# Side-chain changes in a minibinder against a Cryobacterium peptidylprolyl isomerase

The starting design was a 67-residue helical minibinder that lay against its target, a Cryobacterium peptidylprolyl isomerase, mainly through helices 2 and 4 and the loop leading into helix 4. All structures and outcomes described here are computed predictions, unsupported by any measurement of affinity.

Target sequence: MSTSEPSRLVISSTDMQIVLEDGTVAETIAYFDPMVPAVEKITELFGSPPRVDATDGPDATDYEWPGFRLDSDGPAIEPLRPEIFVTVSVAEINDIQLETTDEHQVGDDLRPLADAHPEDSSVYPLESGEELSVKILSVPVETGDADRAFRTGLSADPADGVIRQIHAPEKNFE

Starting design: MKTLEEVLKKIGKMPKSEVEYYLELLIEDYGIEGKTEEELEEIIKKLKKKKKTPRIRLKILVLKALI

Here is the predicted structure of the unmutated complex.
């Protein structure tokens, strides 16, 4: 049993992992897992409960910490719909680093990754401006399935390229 | 309510598989088959209250194309 403390929450295309200082994976939370146990694990990790918004009913509840949100459209429907969607808007919460499997964080420059993977990058028009998006696979998929696989999304303002949000799981349809 | 082909024309840049995926999601989320334009607009209003993510924006885009 590890005596190490949690140090990172690693966001992949299929799950979130709570990783200890010694590199041990203490918990794995798959996006197809039930939301409530996941919220309990994240509450323990961050040391505080989320703000809860159940406006659209208990199955479509948003759970918000400052800079980190879990939300749902309802119970998982395999393989169509995960139960858990995550949005990350800060690099860390209470000394827990929030990062992708490739160690990208909010605040990093997205443009080198976008330039290296133009086929996985898009600029989306928004009401507030434009958004640079890169959607990466962090789990191998069979040949021919990559276009339909879930991904981890990284988004930035195109003008400065600074990652503002990480989303998972997402589909790549550009 | 519009057909898949009419929706694809209206959106233009979305691949067919993406439109189909979001239609399946909207069917599961809201039971959109056979709903009136007014009922679809009510769903759009609900979605607009949520925090904007790529998932939410694409659901709204597909719903608007069905009207």
């Amino acid at each position: 049993m590890s005596t190490s403390e949690p140090s990172r929450l690693v966001i992949s295309s299929t799950d979130m992992q709570i990783v200890l200082e010694d590199g041990t994976v203490a918990e794995t939370i798959a996006y197809f897992d039930p939301m409530v146990p996941a919220v309990e694990k994240i509450t323990e990790l961050f040391g505080s409960p989320p703000r809860v918004d159940a406006t659209d009913g208990p199955d479509a509840t948003d759970y918000e910490w400052p800079g980190f949100r879990l939300d749902s459209d309802g119970p998982a429907i395999e393989p169509l719909r995960p139960e858990i969607f995550v949005t990350v808007s800060v690099a860390e919460i209470n000394d827990i680093q929030l990062e992708t499997t490739d160690e990208h964080q909010v605040g990093d420059d997205l443009r080198p990754l976008a330039d290296a993977h133009p086929e996985d990058s898009s600029v989306y028009p928004l009401e507030s401006g434009e958004e640079l998006s890169v959607k990466i696979l962090s789990v191998p998929v069979e040949t021919g399935d990559a276009d339909r696989a879930f991904r981890t999304g990284l988004s930035a303002d195109p003008a400065d390229g600074v990652i503002r949000q990480i989303h998972a799981p997402e589909k790549n349809f550009e | 309510m519009k057909t898949l082909e009419e929706v694809l024309k209206k959106i233009g840049k979305m691949p067919k598989s993406e439109v189909e995926y979001y239609l399946e999601l909207l069917i599961e989320d809201y039971g959109i088959e056979g709903k009136t334009e007014e009922e679809l607009e009510e769903i759009i209003k609900k979605l607009k209250k949520k925090k904007k993510t790529p998932r939410i924006r694409l659901k709204i885009l597909v719903l608007k194309a069905l009207i």

On binder helix 2, Tyr21, Glu24 and Leu25 gathered around the target's loop residue Leu80. On helix 4, Arg55 and Lys59 paired with target aspartates, while Pro54 rested against the target's His167. This design was the first lead, and each mutant was built on and compared with the lead at the time.

## Glu18Asp + Arg55His

Binder Glu18, on helix 2, lay against target Phe173. Arg55 formed salt bridges with target Asp71 and Asp73 and packed against Phe85. Modeling suggested that, with Glu18Asp + Arg55His, the binder lost affinity. The mutant could not be placed reliably on the target. Histidine is shorter than arginine and mostly neutral, so it probably served the aspartates poorly, although the shortening at position 18 may also have mattered.

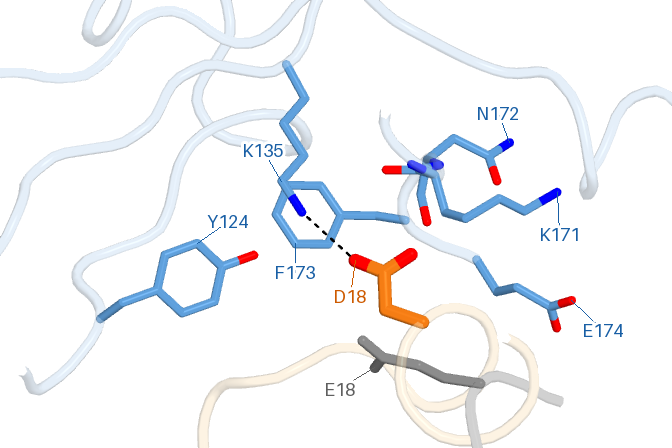
Glu18Asp near target Tyr124, Lys135 and Phe173, with the old side chain in gray, the new one in orange and target residues in blue. Here and below, any dashes link polar atoms that lie close in one sampled model; a bond that most other predictions lack is treated as absent in the text.

## Arg55Ala

Alanine alone replaced the binder arginine that bridged target Asp71 and Asp73. For Arg55Ala, predicted binding was lower. Again no dependable binding mode emerged. A methyl group offers neither charge nor reach, and this isolated change suggested that Arg55 helped to anchor the binder.

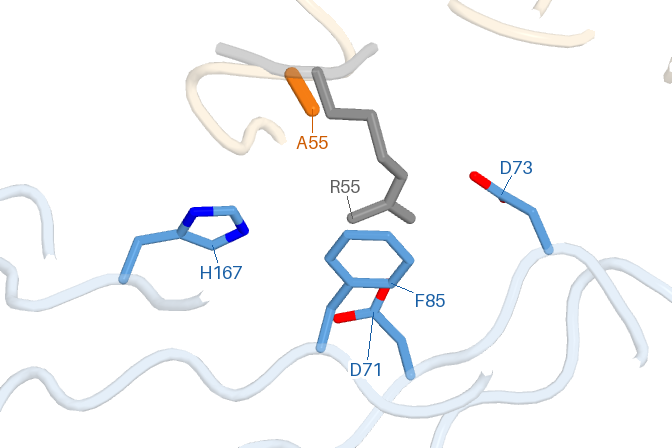
Arg55Ala with target Asp71, Asp73, Phe85 and His167.

## Lys51Ile + Arg55Glu

Binder Lys51, in the loop before helix 4, paired with target Glu64 but also sat near target Arg51 and Arg69. It was changed together with Arg55, the partner of target Asp71 and Asp73. The Lys51Ile + Arg55Glu variant was predicted to bind much less avidly than the current lead. Its position on the target was unresolved. A carboxylate facing these aspartates would turn attraction into repulsion, though the share due to Ile51 was unknown.

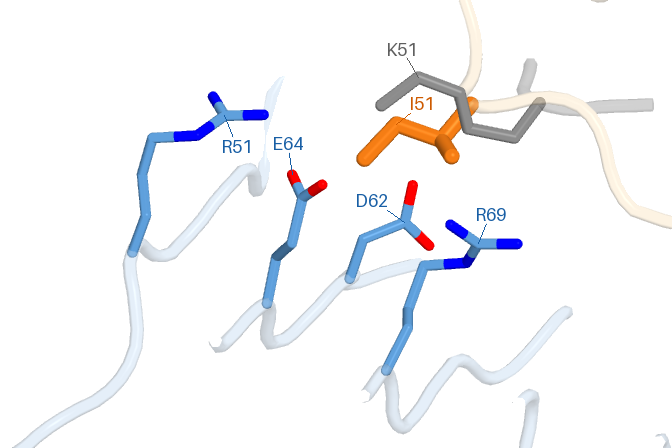
Lys51Ile with target Arg51, Asp62, Glu64 and Arg69.

## Tyr30Phe + Lys50Arg

Binder Tyr30, on helix 2, had no persistent target contact, and Lys50, at the end of helix 3, paired with target Asp56. The computed outcome of Tyr30Phe + Lys50Arg was a more stable complex, and this mutant became the lead. Phe30 likewise made no lasting contact, whereas Arg50 formed salt bridges with target Asp71 and Asp73 and hydrogen-bonded to the Ser72 backbone. The guanidinium group, which can engage several acceptors at once, was the likelier source of the gain, but the changes were not separated.

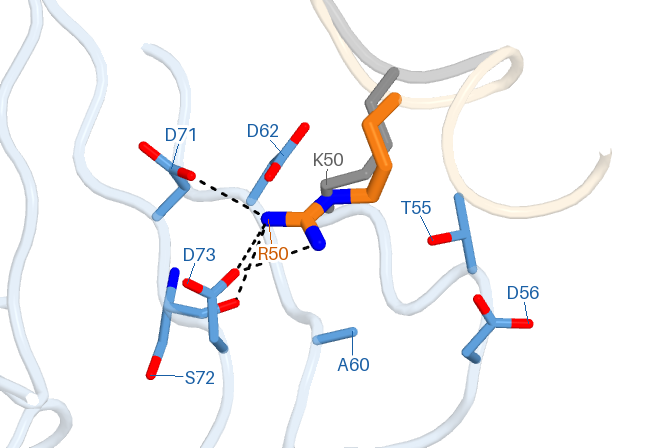
Lys50Arg with target Asp56, Asp62, Asp71, Ser72 and Asp73.

## Tyr21Glu + Pro54Leu

Binder Tyr21 hydrogen-bonded to the backbone of target Leu80 and packed against Leu80, Phe150 and Lys171. Pro54, at the start of helix 4, touched target His167 and Glu170. Checked in silico, Tyr21Glu + Pro54Leu looked like a major downgrade. The binder shifted, with Glu21 retaining only target Lys171 and Leu54 meeting Tyr124 and His167. Loss of the aromatic ring was a plausible cause, as was loss of a proline suited to starting a helix.

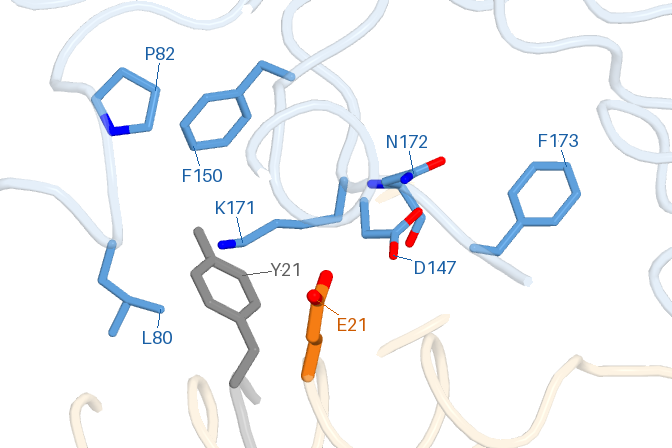
Tyr21Glu with target Leu80, Phe150, Lys171 and Phe173.

## Asp29Asn + Ile56Met

Binder Asp29, on helix 2, formed a salt bridge with target Arg81 while lying close to the like-charged Asp73. Ile56, on helix 4, only grazed that aspartate. The computed call on Asp29Asn + Ile56Met was far worse. Asn29 hydrogen-bonded to both target residues, and Met56 made only marginal contact. The binder moved, however, and its Arg50 exchanged target Ser72 and Asp73 for Asp62. Any relief of repulsion was apparently outweighed by the lost ion pairs or the altered placement.

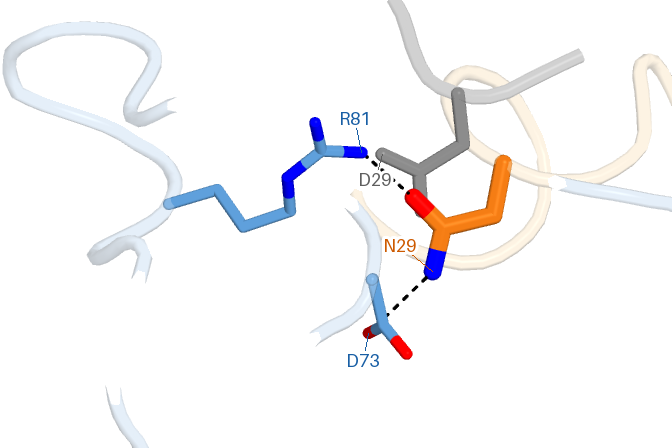
Asp29Asn with target Asp73 and Arg81.

## Leu25Pro + Pro54Met

Binder Leu25 packed against target Leu80 and Arg81, and Pro54 against His167 and Glu170. Modeling suggested that Leu25Pro + Pro54Met cost the binder a great deal of affinity. Pro25 had no consistent partner, Met54 kept only target His167, and in the displaced binder Tyr21 and Glu24 both left target Leu80. Proline within a helix lacks a backbone hydrogen-bond donor and probably distorted helix 2, though Met54 may have contributed.

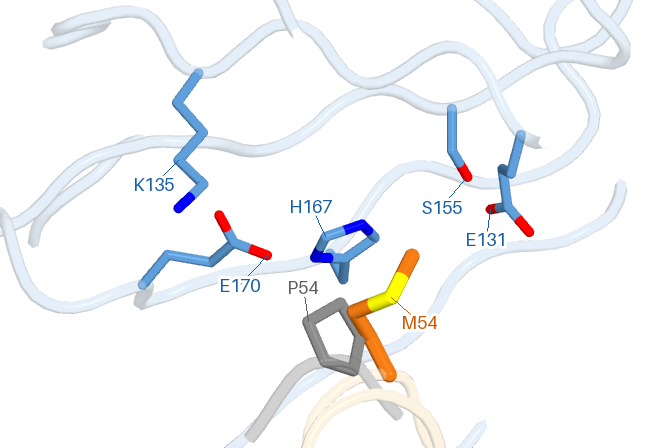
Pro54Met with target Glu131, Ser155, His167 and Glu170.

## Lys51Gly + Lys52Asp

Binder Lys51 paired with target Glu64 amid the positive charges of target Arg51 and Arg69, and Lys52 just brushed Arg69. For Lys51Gly + Lys52Asp, predicted binding was higher, and both changes were carried forward. Gly51 scarcely met the target, while the Asp52 backbone hydrogen-bonded to target Gln165. The binder repositioned, so that its Glu18 gained target Tyr124 and Lys135, although its Arg50 gave up Asp71. Less positive charge beside the target arginines, or a more flexible loop, could account for the gain.

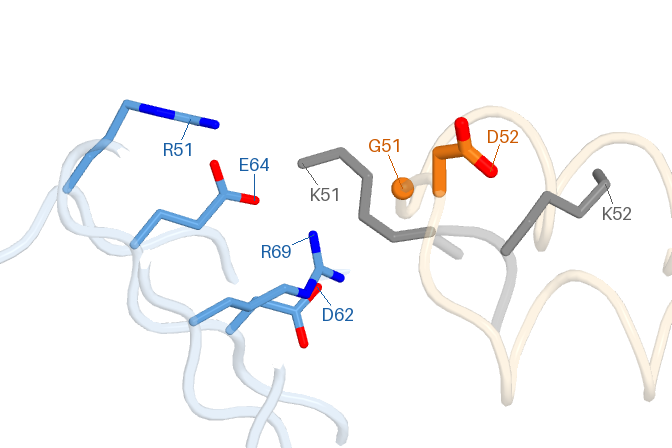
Lys51Gly + Lys52Asp with target Arg51, Asp62, Glu64 and Arg69.

## Lys59His

Binder Lys59, on helix 4, formed a salt bridge with target Asp73. The Lys59His variant was predicted to bind more avidly than the current lead, which it replaced. His59 made only glancing contact with that aspartate, so the contacts did not explain the improvement. The bridge may have been redundant, because binder Arg50 and Arg55 also engaged Asp73.

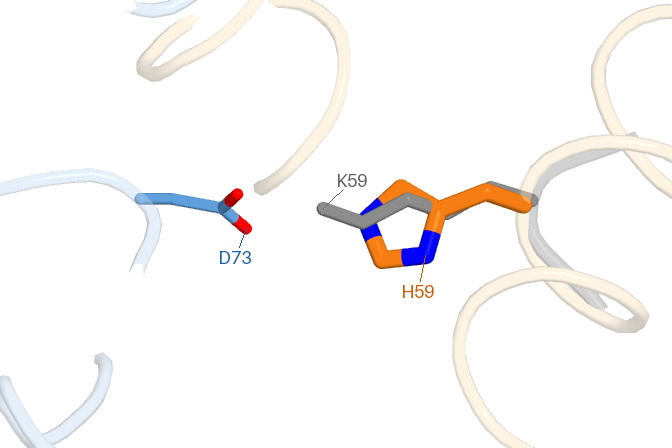
Lys59His with target Asp73.

## Asp29Asn + Arg50Lys

Binder Asp29 still paired with target Arg81. Arg50 now bridged target Asp62 and Asp73, packed against Thr55, and made hydrogen bonds involving the backbone at Arg69 and Ser72. Asp29Asn + Arg50Lys was computed to destabilize the complex. Asn29 again hydrogen-bonded to target Asp73 and Arg81. Lys50 paired with target Asp56 and Asp62 but missed Ser72 and Asp73, and binder Lys46 lost Asp56. Lysine seemed unable to reproduce the arginine network, although the neutralized position 29 could share responsibility.

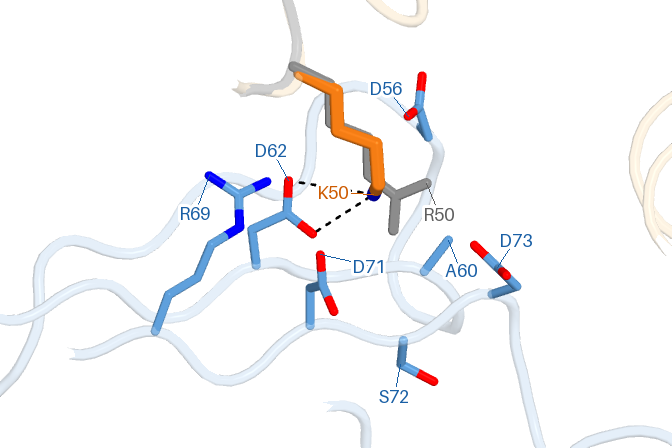
Arg50Lys with target Asp56, Asp62, Arg69, Ser72 and Asp73.

## Glu18Tyr + Thr53Met

Binder Glu18 hydrogen-bonded to target Tyr124, paired with Lys135 and touched Phe173, with the like-charged Glu170 nearby. Loop residue Thr53 lay against target Arg69 and Thr87. In silico, Glu18Tyr + Thr53Met appeared to be a severe downgrade. Tyr18 hydrogen-bonded to target Glu170 and kept Phe173 but lost Tyr124 and Lys135. Met53 retained the threonine's partners and added target Asp71. The missing carboxylate at position 18 was the more evident explanation, though it was not isolated.

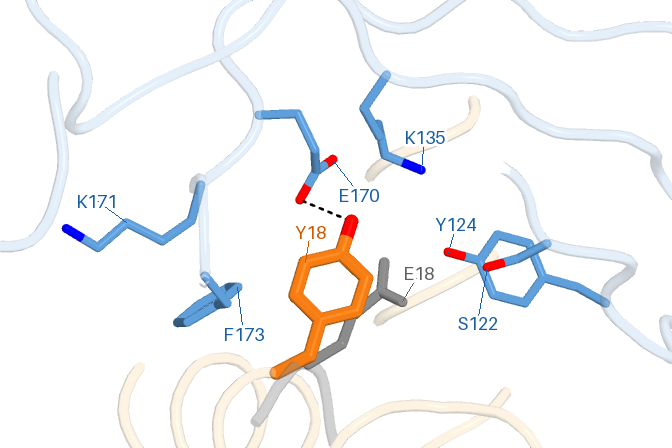
Glu18Tyr with target Tyr124, Lys135, Glu170 and Phe173.

## Tyr21Asp + Pro54Met

Binder Tyr21 held the backbone of target Leu80 and packed against Leu80, Lys171 and Phe173, while Pro54 sat against Gln165 and His167. The prediction for Tyr21Asp + Pro54Met was much worse binding. Asp21 lost target Leu80 entirely. Met54 spread onto target Tyr124, Leu126, Glu131 and Ser155, but binder Arg57 lost its hydrogen bond to Gln165. Broader packing at position 54 evidently did not compensate. Because Pro54 was always replaced alongside a helix 2 residue at Leu80, its own importance remained uncertain.

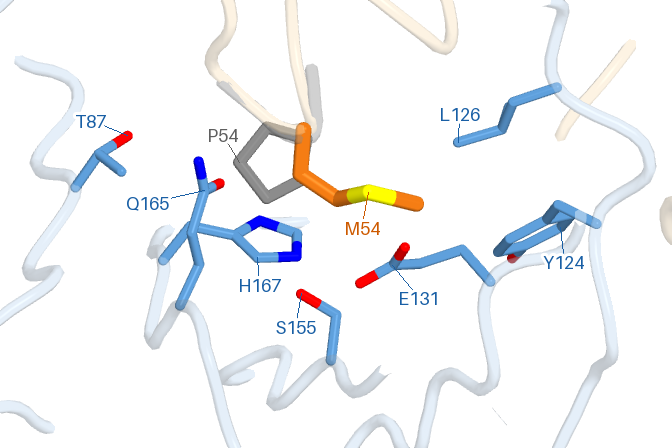
Pro54Met with target Tyr124, Leu126, Glu131, Ser155, Gln165 and His167.

## Glu18Ala + Leu58Phe

Binder Glu18 and Leu58, on helices 2 and 4, both contacted target Tyr124, and Glu18 also paired with Lys135. Modeling indicated a large loss of affinity upon Glu18Ala + Leu58Phe. Ala18 touched only target Phe173, Phe58 found no stable contact, and binder Met14 also came away from Tyr124. The loss of packing and polar bonds around this target tyrosine probably drove the decline, to which either change could have contributed.

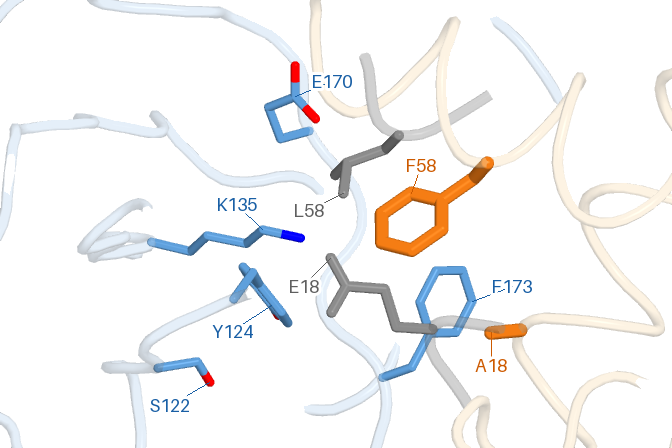
Glu18Ala + Leu58Phe with target Tyr124, Lys135, Glu170 and Phe173.

## Arg50Tyr

Tyrosine alone replaced the binder arginine that linked target Asp62, Ser72 and Asp73. For Arg50Tyr, computed binding was lower. Tyr50 kept the target Thr55 contact and the hydrogen bonds to Arg69 and Ser72, and added one to the Thr61 backbone, but formed no salt bridges. Neutral hydrogen bonding thus appeared to be an inadequate substitute for positive charge at this acidic site.

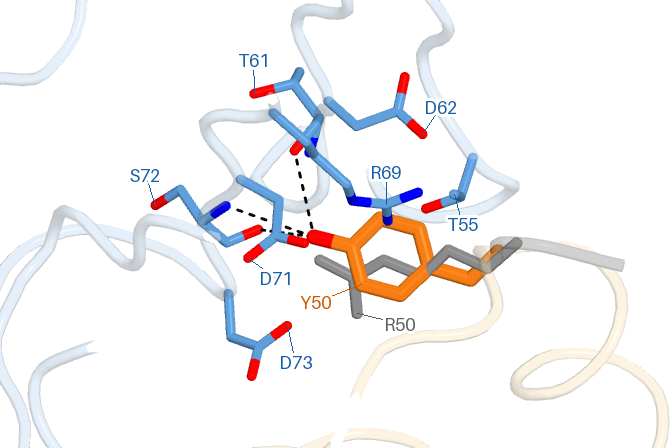
Arg50Tyr with target Thr55, Thr61, Asp62, Arg69, Ser72 and Asp73.

## Arg55Trp

Binder Arg55 still bridged target Asp71 and Asp73 and lay against Phe85. The Arg55Trp variant was expected to bind less avidly than the current lead. Trp55 preserved the packing on target Phe85 but neither salt bridge, and binder Lys46 lost target Asp56. In keeping with the alanine, histidine and glutamate mutants, this suggested that the site needed a positive charge as well as bulk.

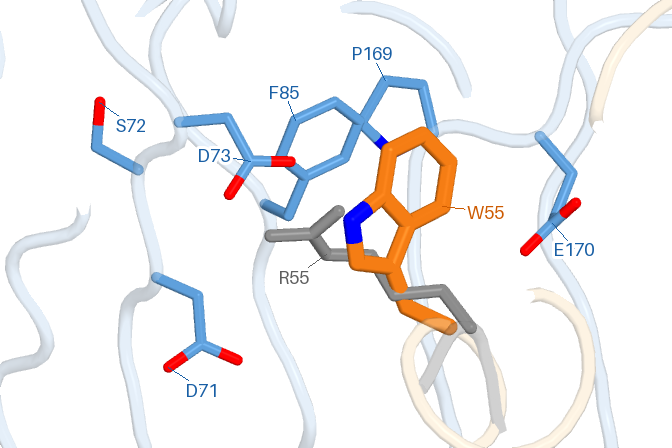
Arg55Trp with target Asp71, Asp73 and Phe85.

## Final design

The best design carried Tyr30Phe + Lys50Arg + Lys51Gly + Lys52Asp + Lys59His. It was predicted to bind far better than the starting design, and its interface was modeled with confidence. In this complex, binder Phe30 packed against target Pro58.

Final sequence: MKTLEEVLKKIGKMPKSEVEYYLELLIEDFGIEGKTEEELEEIIKKLKKRGDTPRIRLHILVLKALI

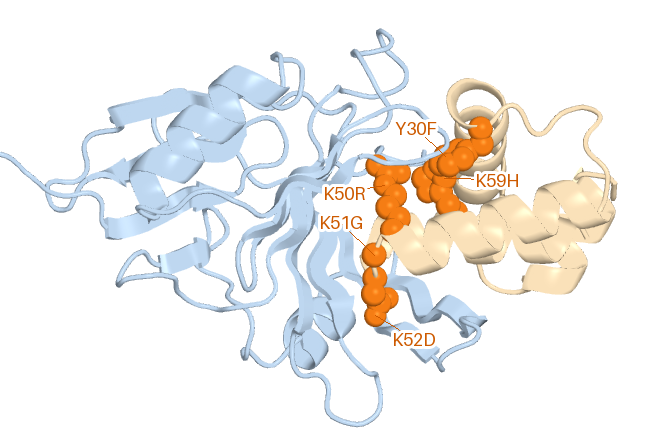
The whole final complex, with the target in pale blue, the binder in pale orange and the side chains that differ from the start as orange spheres.

## What the predictions favor

The predictions most clearly favored arginine at binder positions 50 and 55, facing the target's acidic Asp62, Asp71 and Asp73. Neutral replacements at either position fared worse even as single changes. Positive charge was not useful everywhere, however: histidine outperformed lysine at position 59, and glycine and aspartate together outperformed the lysines at 51 and 52, near the target arginines.

The remaining preferences rested on paired changes and were less certain. On binder helix 2, they pointed to aromatic Tyr21 and aliphatic Leu25 against target Leu80, a glutamate at 18 reaching target Tyr124 and Lys135, and an aspartate at 29 for target Arg81. On helix 4, they pointed to compact Pro54 against target His167 and Leu58 against Tyr124. The models argued against acidic residues at binder positions 21 and 55, proline within helix 2, and larger side chains that add packing while the established polar contacts are lost.